The surface this binder covers combines strands, helices and loops, with hydrophobic side chains lying among acidic ones. It belongs to a DUF5678 domain-containing protein from a Cloacimonadota bacterium, and an 83-residue minibinder meets it mainly through its own strands. Every structure and effect here is computed, and none rests on a binding measurement.

The target: MEPSCEKFLRSIEDTKWVIQNLDSIKKKFKGKFIAVLNRKVIAHHKNIESLMSEVESKFPDDVEFITTEFIGLKEIKVIL

The starting binder: GSKTLAEKDVDGMHMIVEDLGEGNVRIIFYAAANSKREVRRAERAAERVADDIIRKHNLEKRYAVAAPIPGLAEFRFYAKVRN

Each step mutates the binder and is compared with the reference, the best design so far.

## Step 1: Positions 19 and 67

We begin with D to E at position 19, which has no steady contact, and A to V at 67, which lies against target E64 and F65. The pair is predicted to be harmful. E19 hydrogen-bonds to the backbone of target I76 but approaches the like charge of E75. V67 keeps only F65, and binder R76 loses its backbone hydrogen bond to target E64. Repulsion or crowding could be responsible.

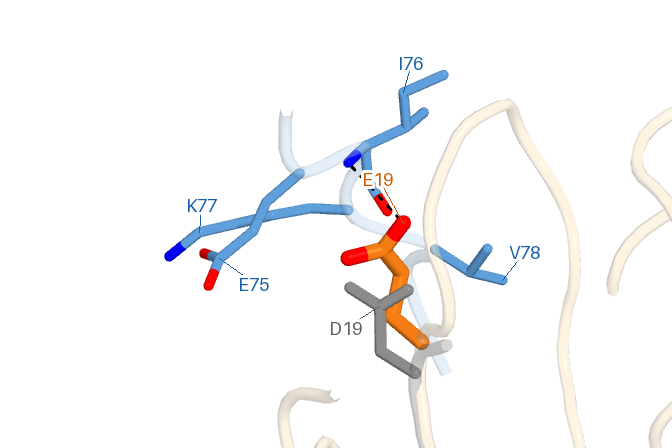
D to E at 19 near target E75 and I76, with the old side chain gray, the new one orange and target residues blue. Only one of the repeated predictions is pictured each time, with dashes for its possible hydrogen bonds; the description keeps to bonds found in a majority of the models.

## Step 2: Positions 20, 62 and 67

Next come L to W at position 20, R to L at 62 and A to H at 67. L20 rests on target F33 and F70, R62 forms a salt bridge with target E49, and A67 meets E64 and F65. The result is predicted to be very harmful. No reliable pose emerges, so added bulk and the lost charge are only suspects.

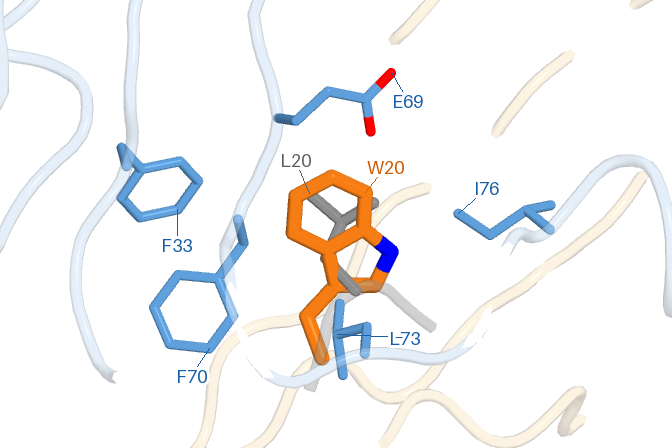
L to W at 20, with target F33 and F70.

## Step 3: Positions 3, 57 and 63

K to Y at position 3 and H to M at 57 replace residues without steady contacts. Y to K at 63 replaces a ring that covers target I48 and M52 and hydrogen-bonds to E56. Together they are predicted to be harmful. Y3 reaches target K77, M57 stays uninvolved, and K63 keeps I48 and M52 while forming a salt bridge with E56. A flexible chain may cover this hydrophobic patch less well than tyrosine.

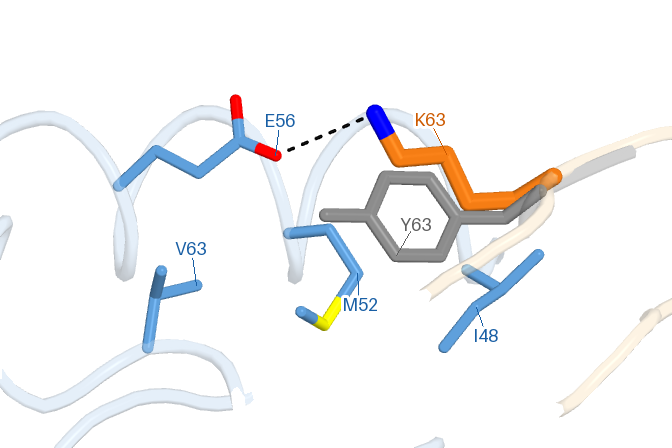
Y to K at 63, with target I48, M52 and E56.

## Step 4: Positions 17, 21 and 63

Here we have V to G at position 17, without steady contact, G to P at 21, which grazes target F70, and Y to W at 63, on target I48, M52 and E56. This is predicted to be strongly harmful, and the binder's placement becomes uncertain. Glycine and proline both tend to destabilize strands, so we cannot single out the tryptophan.

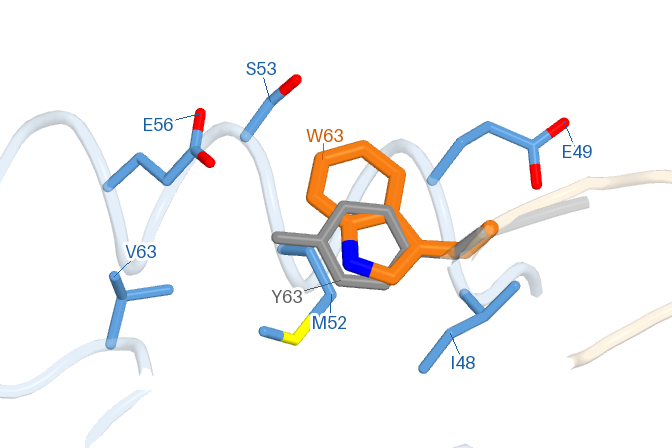
Y to W at 63, with target I48, M52 and E56.

## Step 5: Positions 22, 26 and 67

E to F at position 22, beside target F70, comes with R to A at 26 and A to T at 67, by target E64 and F65. R26 hydrogen-bonds to the backbone of target T68 and pairs with E69. The combination is predicted to be very harmful. There is no dependable pose to inspect, though alanine cannot supply the arginine's polar contacts.

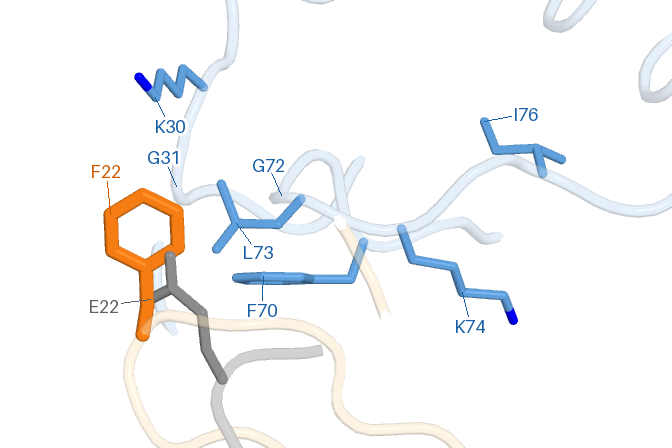
E to F at 22, with target G31 and F70.

## Step 6: Positions 5, 26 and 67

We take L to Y at position 5, without steady contact, R to E at 26, the partner of target T68 and E69, and A to K at 67, against E64 and F65. The effect is predicted to be severely harmful. The pose shifts, and neither Y5 nor E26 holds the target. K67 keeps F65, but binder V65 and R76 let go of target E64. Placing an acid near target E69 plausibly contributes.

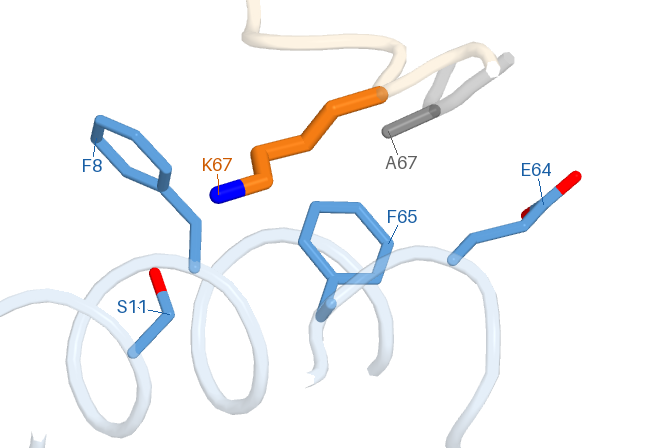
A to K at 67, with target E64 and F65.

## Step 7: Positions 23 and 78

G to D at position 23 alters a loop residue with no steady contact. Y to I at 78 removes a ring that lies on target F33 and I48 and hydrogen-bonds to T68. These mutations are predicted to be very harmful. D23 brushes target I76, and I78 keeps F33 and I48 without the hydrogen bond. Binder L20 loses target F33, and Y63 its bond to E56. Perhaps the smaller side chain supports its surroundings poorly.

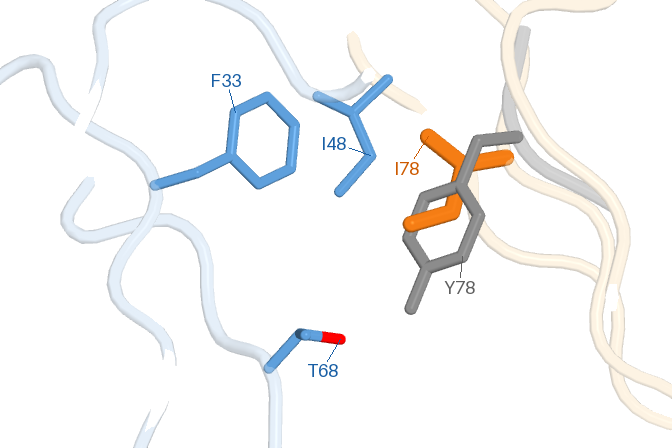
Y to I at 78, with target F33, I48 and T68.

## Step 8: Positions 26 and 67

Now R to H at position 26, which engages target T68 and E69, joins A to V at 67, next to E64 and F65. This pairing is predicted to be strongly harmful. H26 makes no lasting contact, V67 only grazes its partners, and binder R76 loses target E64. Histidine probably lacks the reach and charge needed, while valine may crowd the backbone.

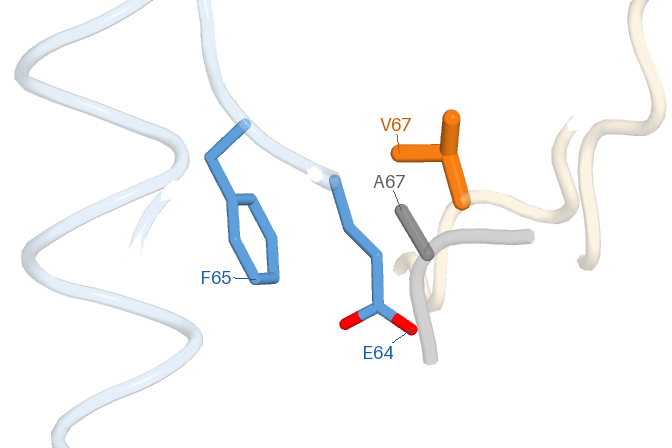
A to V at 67, with target E64 and F65.

## Step 9: Positions 65 and 78

The mutations are V to I at position 65, which touches target E64, and Y to W at 78, on target F33, I48 and T68. They are predicted to be very helpful, and this design becomes the reference. I65 now reaches target V63 as well as E64. W78 keeps F33 and I48 without bonding to T68, so that bond appears dispensable. Fuller hydrophobic packing is the likely gain, though we cannot divide the credit.

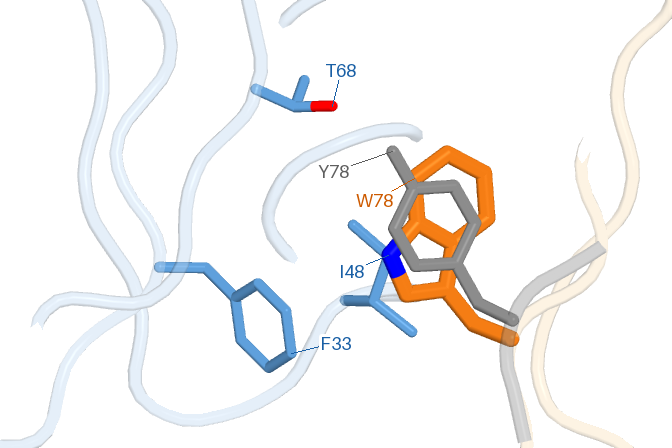
Y to W at 78, with target F33, I48 and T68.

## Step 10: Positions 21, 63 and 78

G to W at position 21, barely touching target F70, accompanies Y to V at 63, on target I48, M52 and E56, and W to V at 78, on F33 and I48. The set is predicted to be severely harmful. No trustworthy pose results. Stripping the rings from around target I48 may leave it poorly covered, and W21 may not fit.

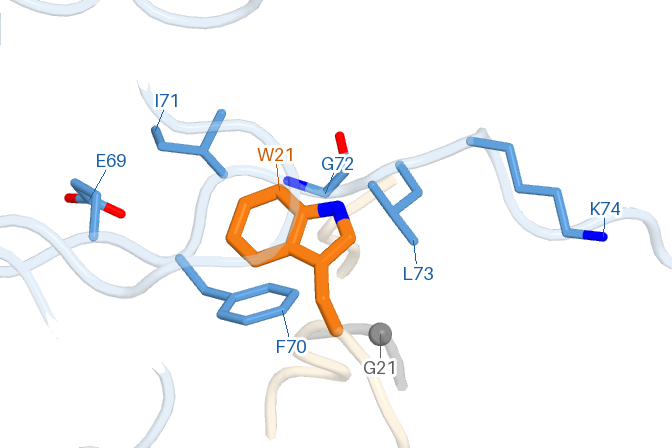
G to W at 21 near target F70, with the variant laid onto the earlier design's pose.

## Step 11: Positions 69, 76 and 78

Consider I to K at position 69, on target F8, R to I at 76, bonded to the backbone of target E64, and W to F at 78, on F33 and I48. Their joint effect is predicted to be very harmful. K69 and F78 keep their partners, but I76 has none. Binder I65 loses target V63 and E64, and R26 loses T68. Isoleucine's side chain cannot hydrogen-bond, which may loosen this region.

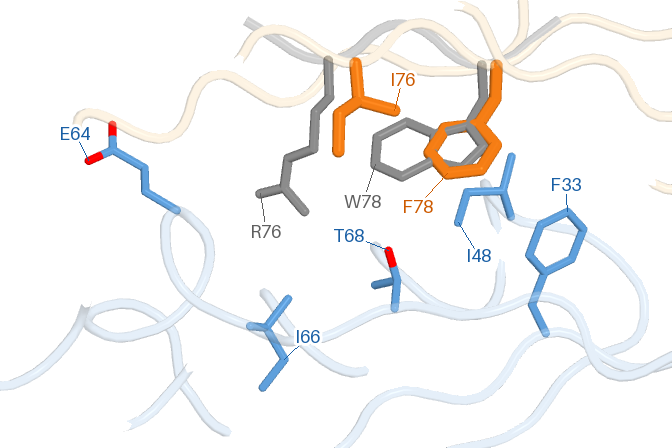
W to F at 78 and R to I at 76, with target F33, I48 and E64.

## Step 12: Positions 3 and 67

K to V at position 3, without steady contact, is paired with A to F at 67, against target E64 and F65. The change is predicted to be strongly harmful. In a shifted pose, V3 touches target K74 and F67 meets V63 and E64. Binder I65 loses those same residues, I69 leaves target F8, and binder E74 nears the like-charged target E64. The ring seems to displace existing packing.

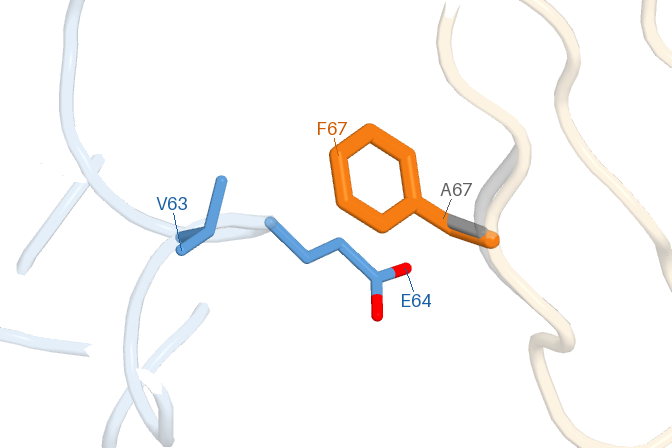
A to F at 67 by target V63 and E64, with the old binder laid onto the new pose.

## Step 13: Positions 3, 22 and 67

We turn to K to E at position 3, without steady contact, E to R at 22, on target F70, and A to S at 67, by E64 and F65. This trio is predicted to be harmful. E3 stays uninvolved, R22 adds target G31, and S67 hydrogen-bonds to the backbone of E64 while keeping F65. These contacts do not explain the decline.

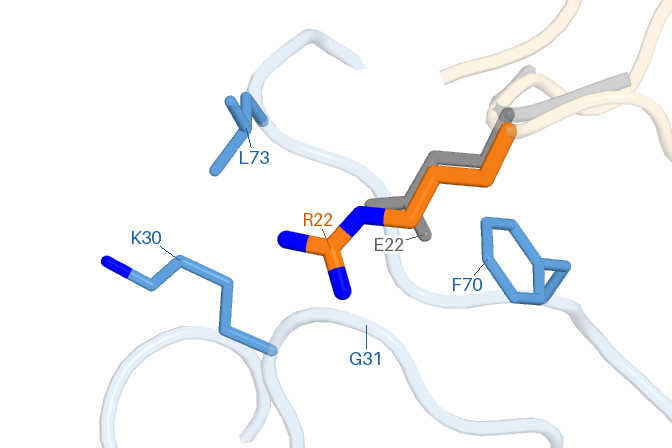
E to R at 22, with target G31 and F70.

## Step 14: Positions 22 and 70

Both mutations fall in loops: E to A at position 22, on target F70, and P to Q at 70, on target E2 and C5. They are predicted to be harmless, about level with the reference, which stays. A22 still meets F70, while Q70 skims target E2, S4 and C5. Neither the acid nor the proline appears essential.

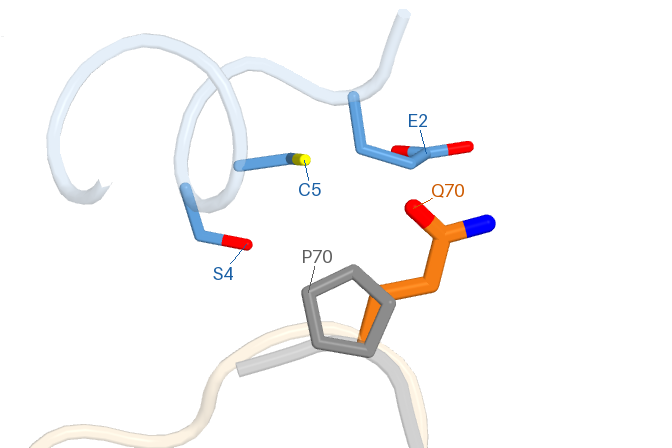
P to Q at 70, with target E2, S4 and C5.

## Step 15: Positions 18, 57 and 68

E to Q at position 18 and H to N at 57 involve no steady contacts, and P to A at 68 changes a residue that grazes target S4 and F65. The step is predicted to be helpful, and all three mutations enter the reference. Their own contacts stay the same, but the pose shifts and binder I69 gains target S4, C5 and F65. Removing proline may let the strand settle, although no variant isolates that effect.

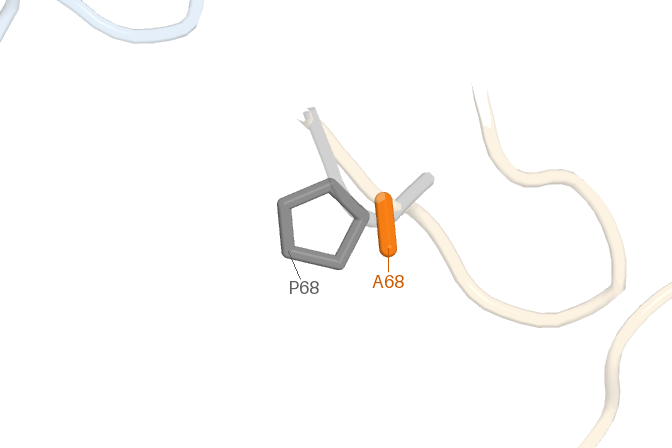
P to A at 68, with no target residue close enough to draw.

## Step 16: Positions 22, 66 and 76

E to L at position 22, on target F70, comes with A to G at 66, just touching target E64, and R to G at 76, bonded to the backbone of target E64 and I66. The outcome is predicted to be very harmful. L22 and G66 keep the old contacts, but G76 makes none. Lost hydrogen bonds and floppier strands are likely causes.

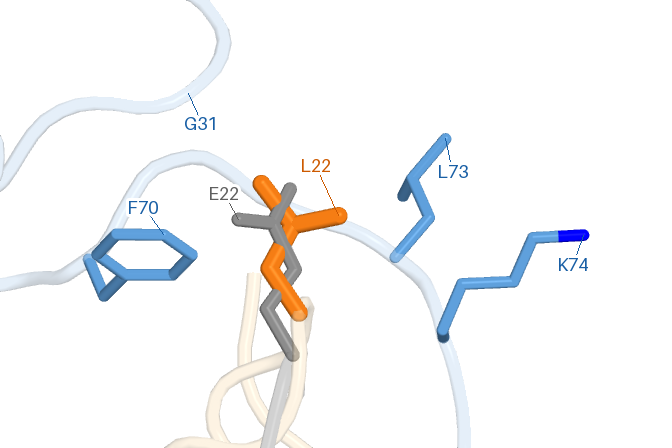
E to L at 22, with target G31 and F70.

## Step 17: Positions 22, 67 and 69

Here are E to A at position 22, on target F70, A to D at 67, on E64 and F65, and I to V at 69, on S4, C5, F8 and F65. Together these are predicted to be severely harmful, leaving no credible pose. A22 was tolerated in step 14, so suspicion falls on an acid beside target E64 and the shortened side chain at 69.

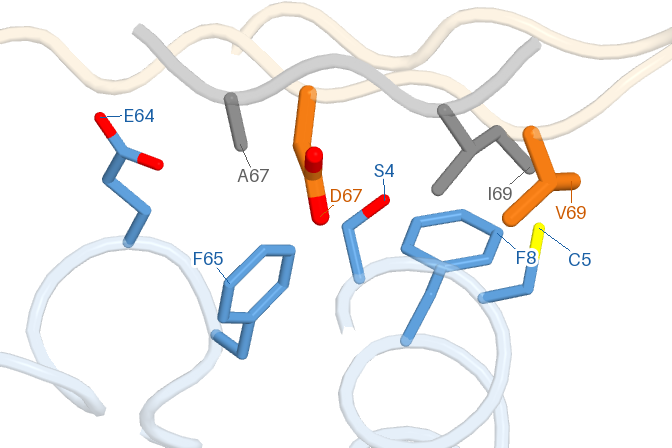
I to V at 69 and A to D at 67, with target S4, C5, F8, E64 and F65.

## What the target asks for

The best design comes from step 15 and carries Q18, N57, I65, A68 and W78. It is predicted to be a large improvement on the start, with a confidently modelled interface.

Its sequence: GSKTLAEKDVDGMHMIVQDLGEGNVRIIFYAAANSKREVRRAERAAERVADDIIRKNNLEKRYAIAAAIPGLAEFRFWAKVRN

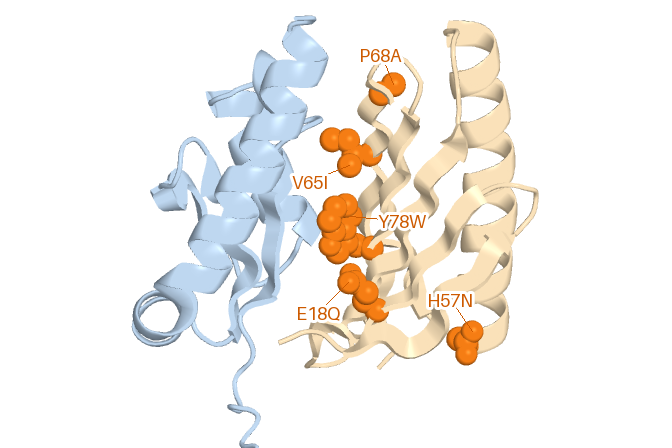
The final complex, target pale blue and binder pale orange, with side chains that differ from the start as orange spheres.

The predictions favor generous hydrophobic cover: binder W78 on target F33 and I48, L20 on F33 and F70, and Y63 on I48 and M52, with its hydroxyl reaching E56. They favor isoleucine at 65, against target V63 and E64, and at 69, against S4, C5, F8 and F65, with small alanines at 67 and 68.

Arginines supply polar anchors in the models: binder R26 to target E69 and the T68 backbone, R62 to E49, and R76 to the backbone of E64 and I66. Binder positions 22 and 70 allow some latitude.

Since mutations always came in groups, each preference is an inference. Still, the predictions argue against removing those arginines, shrinking position 78, enlarging position 67, putting new glycines or prolines in strands, or facing the target's glutamates with more acid.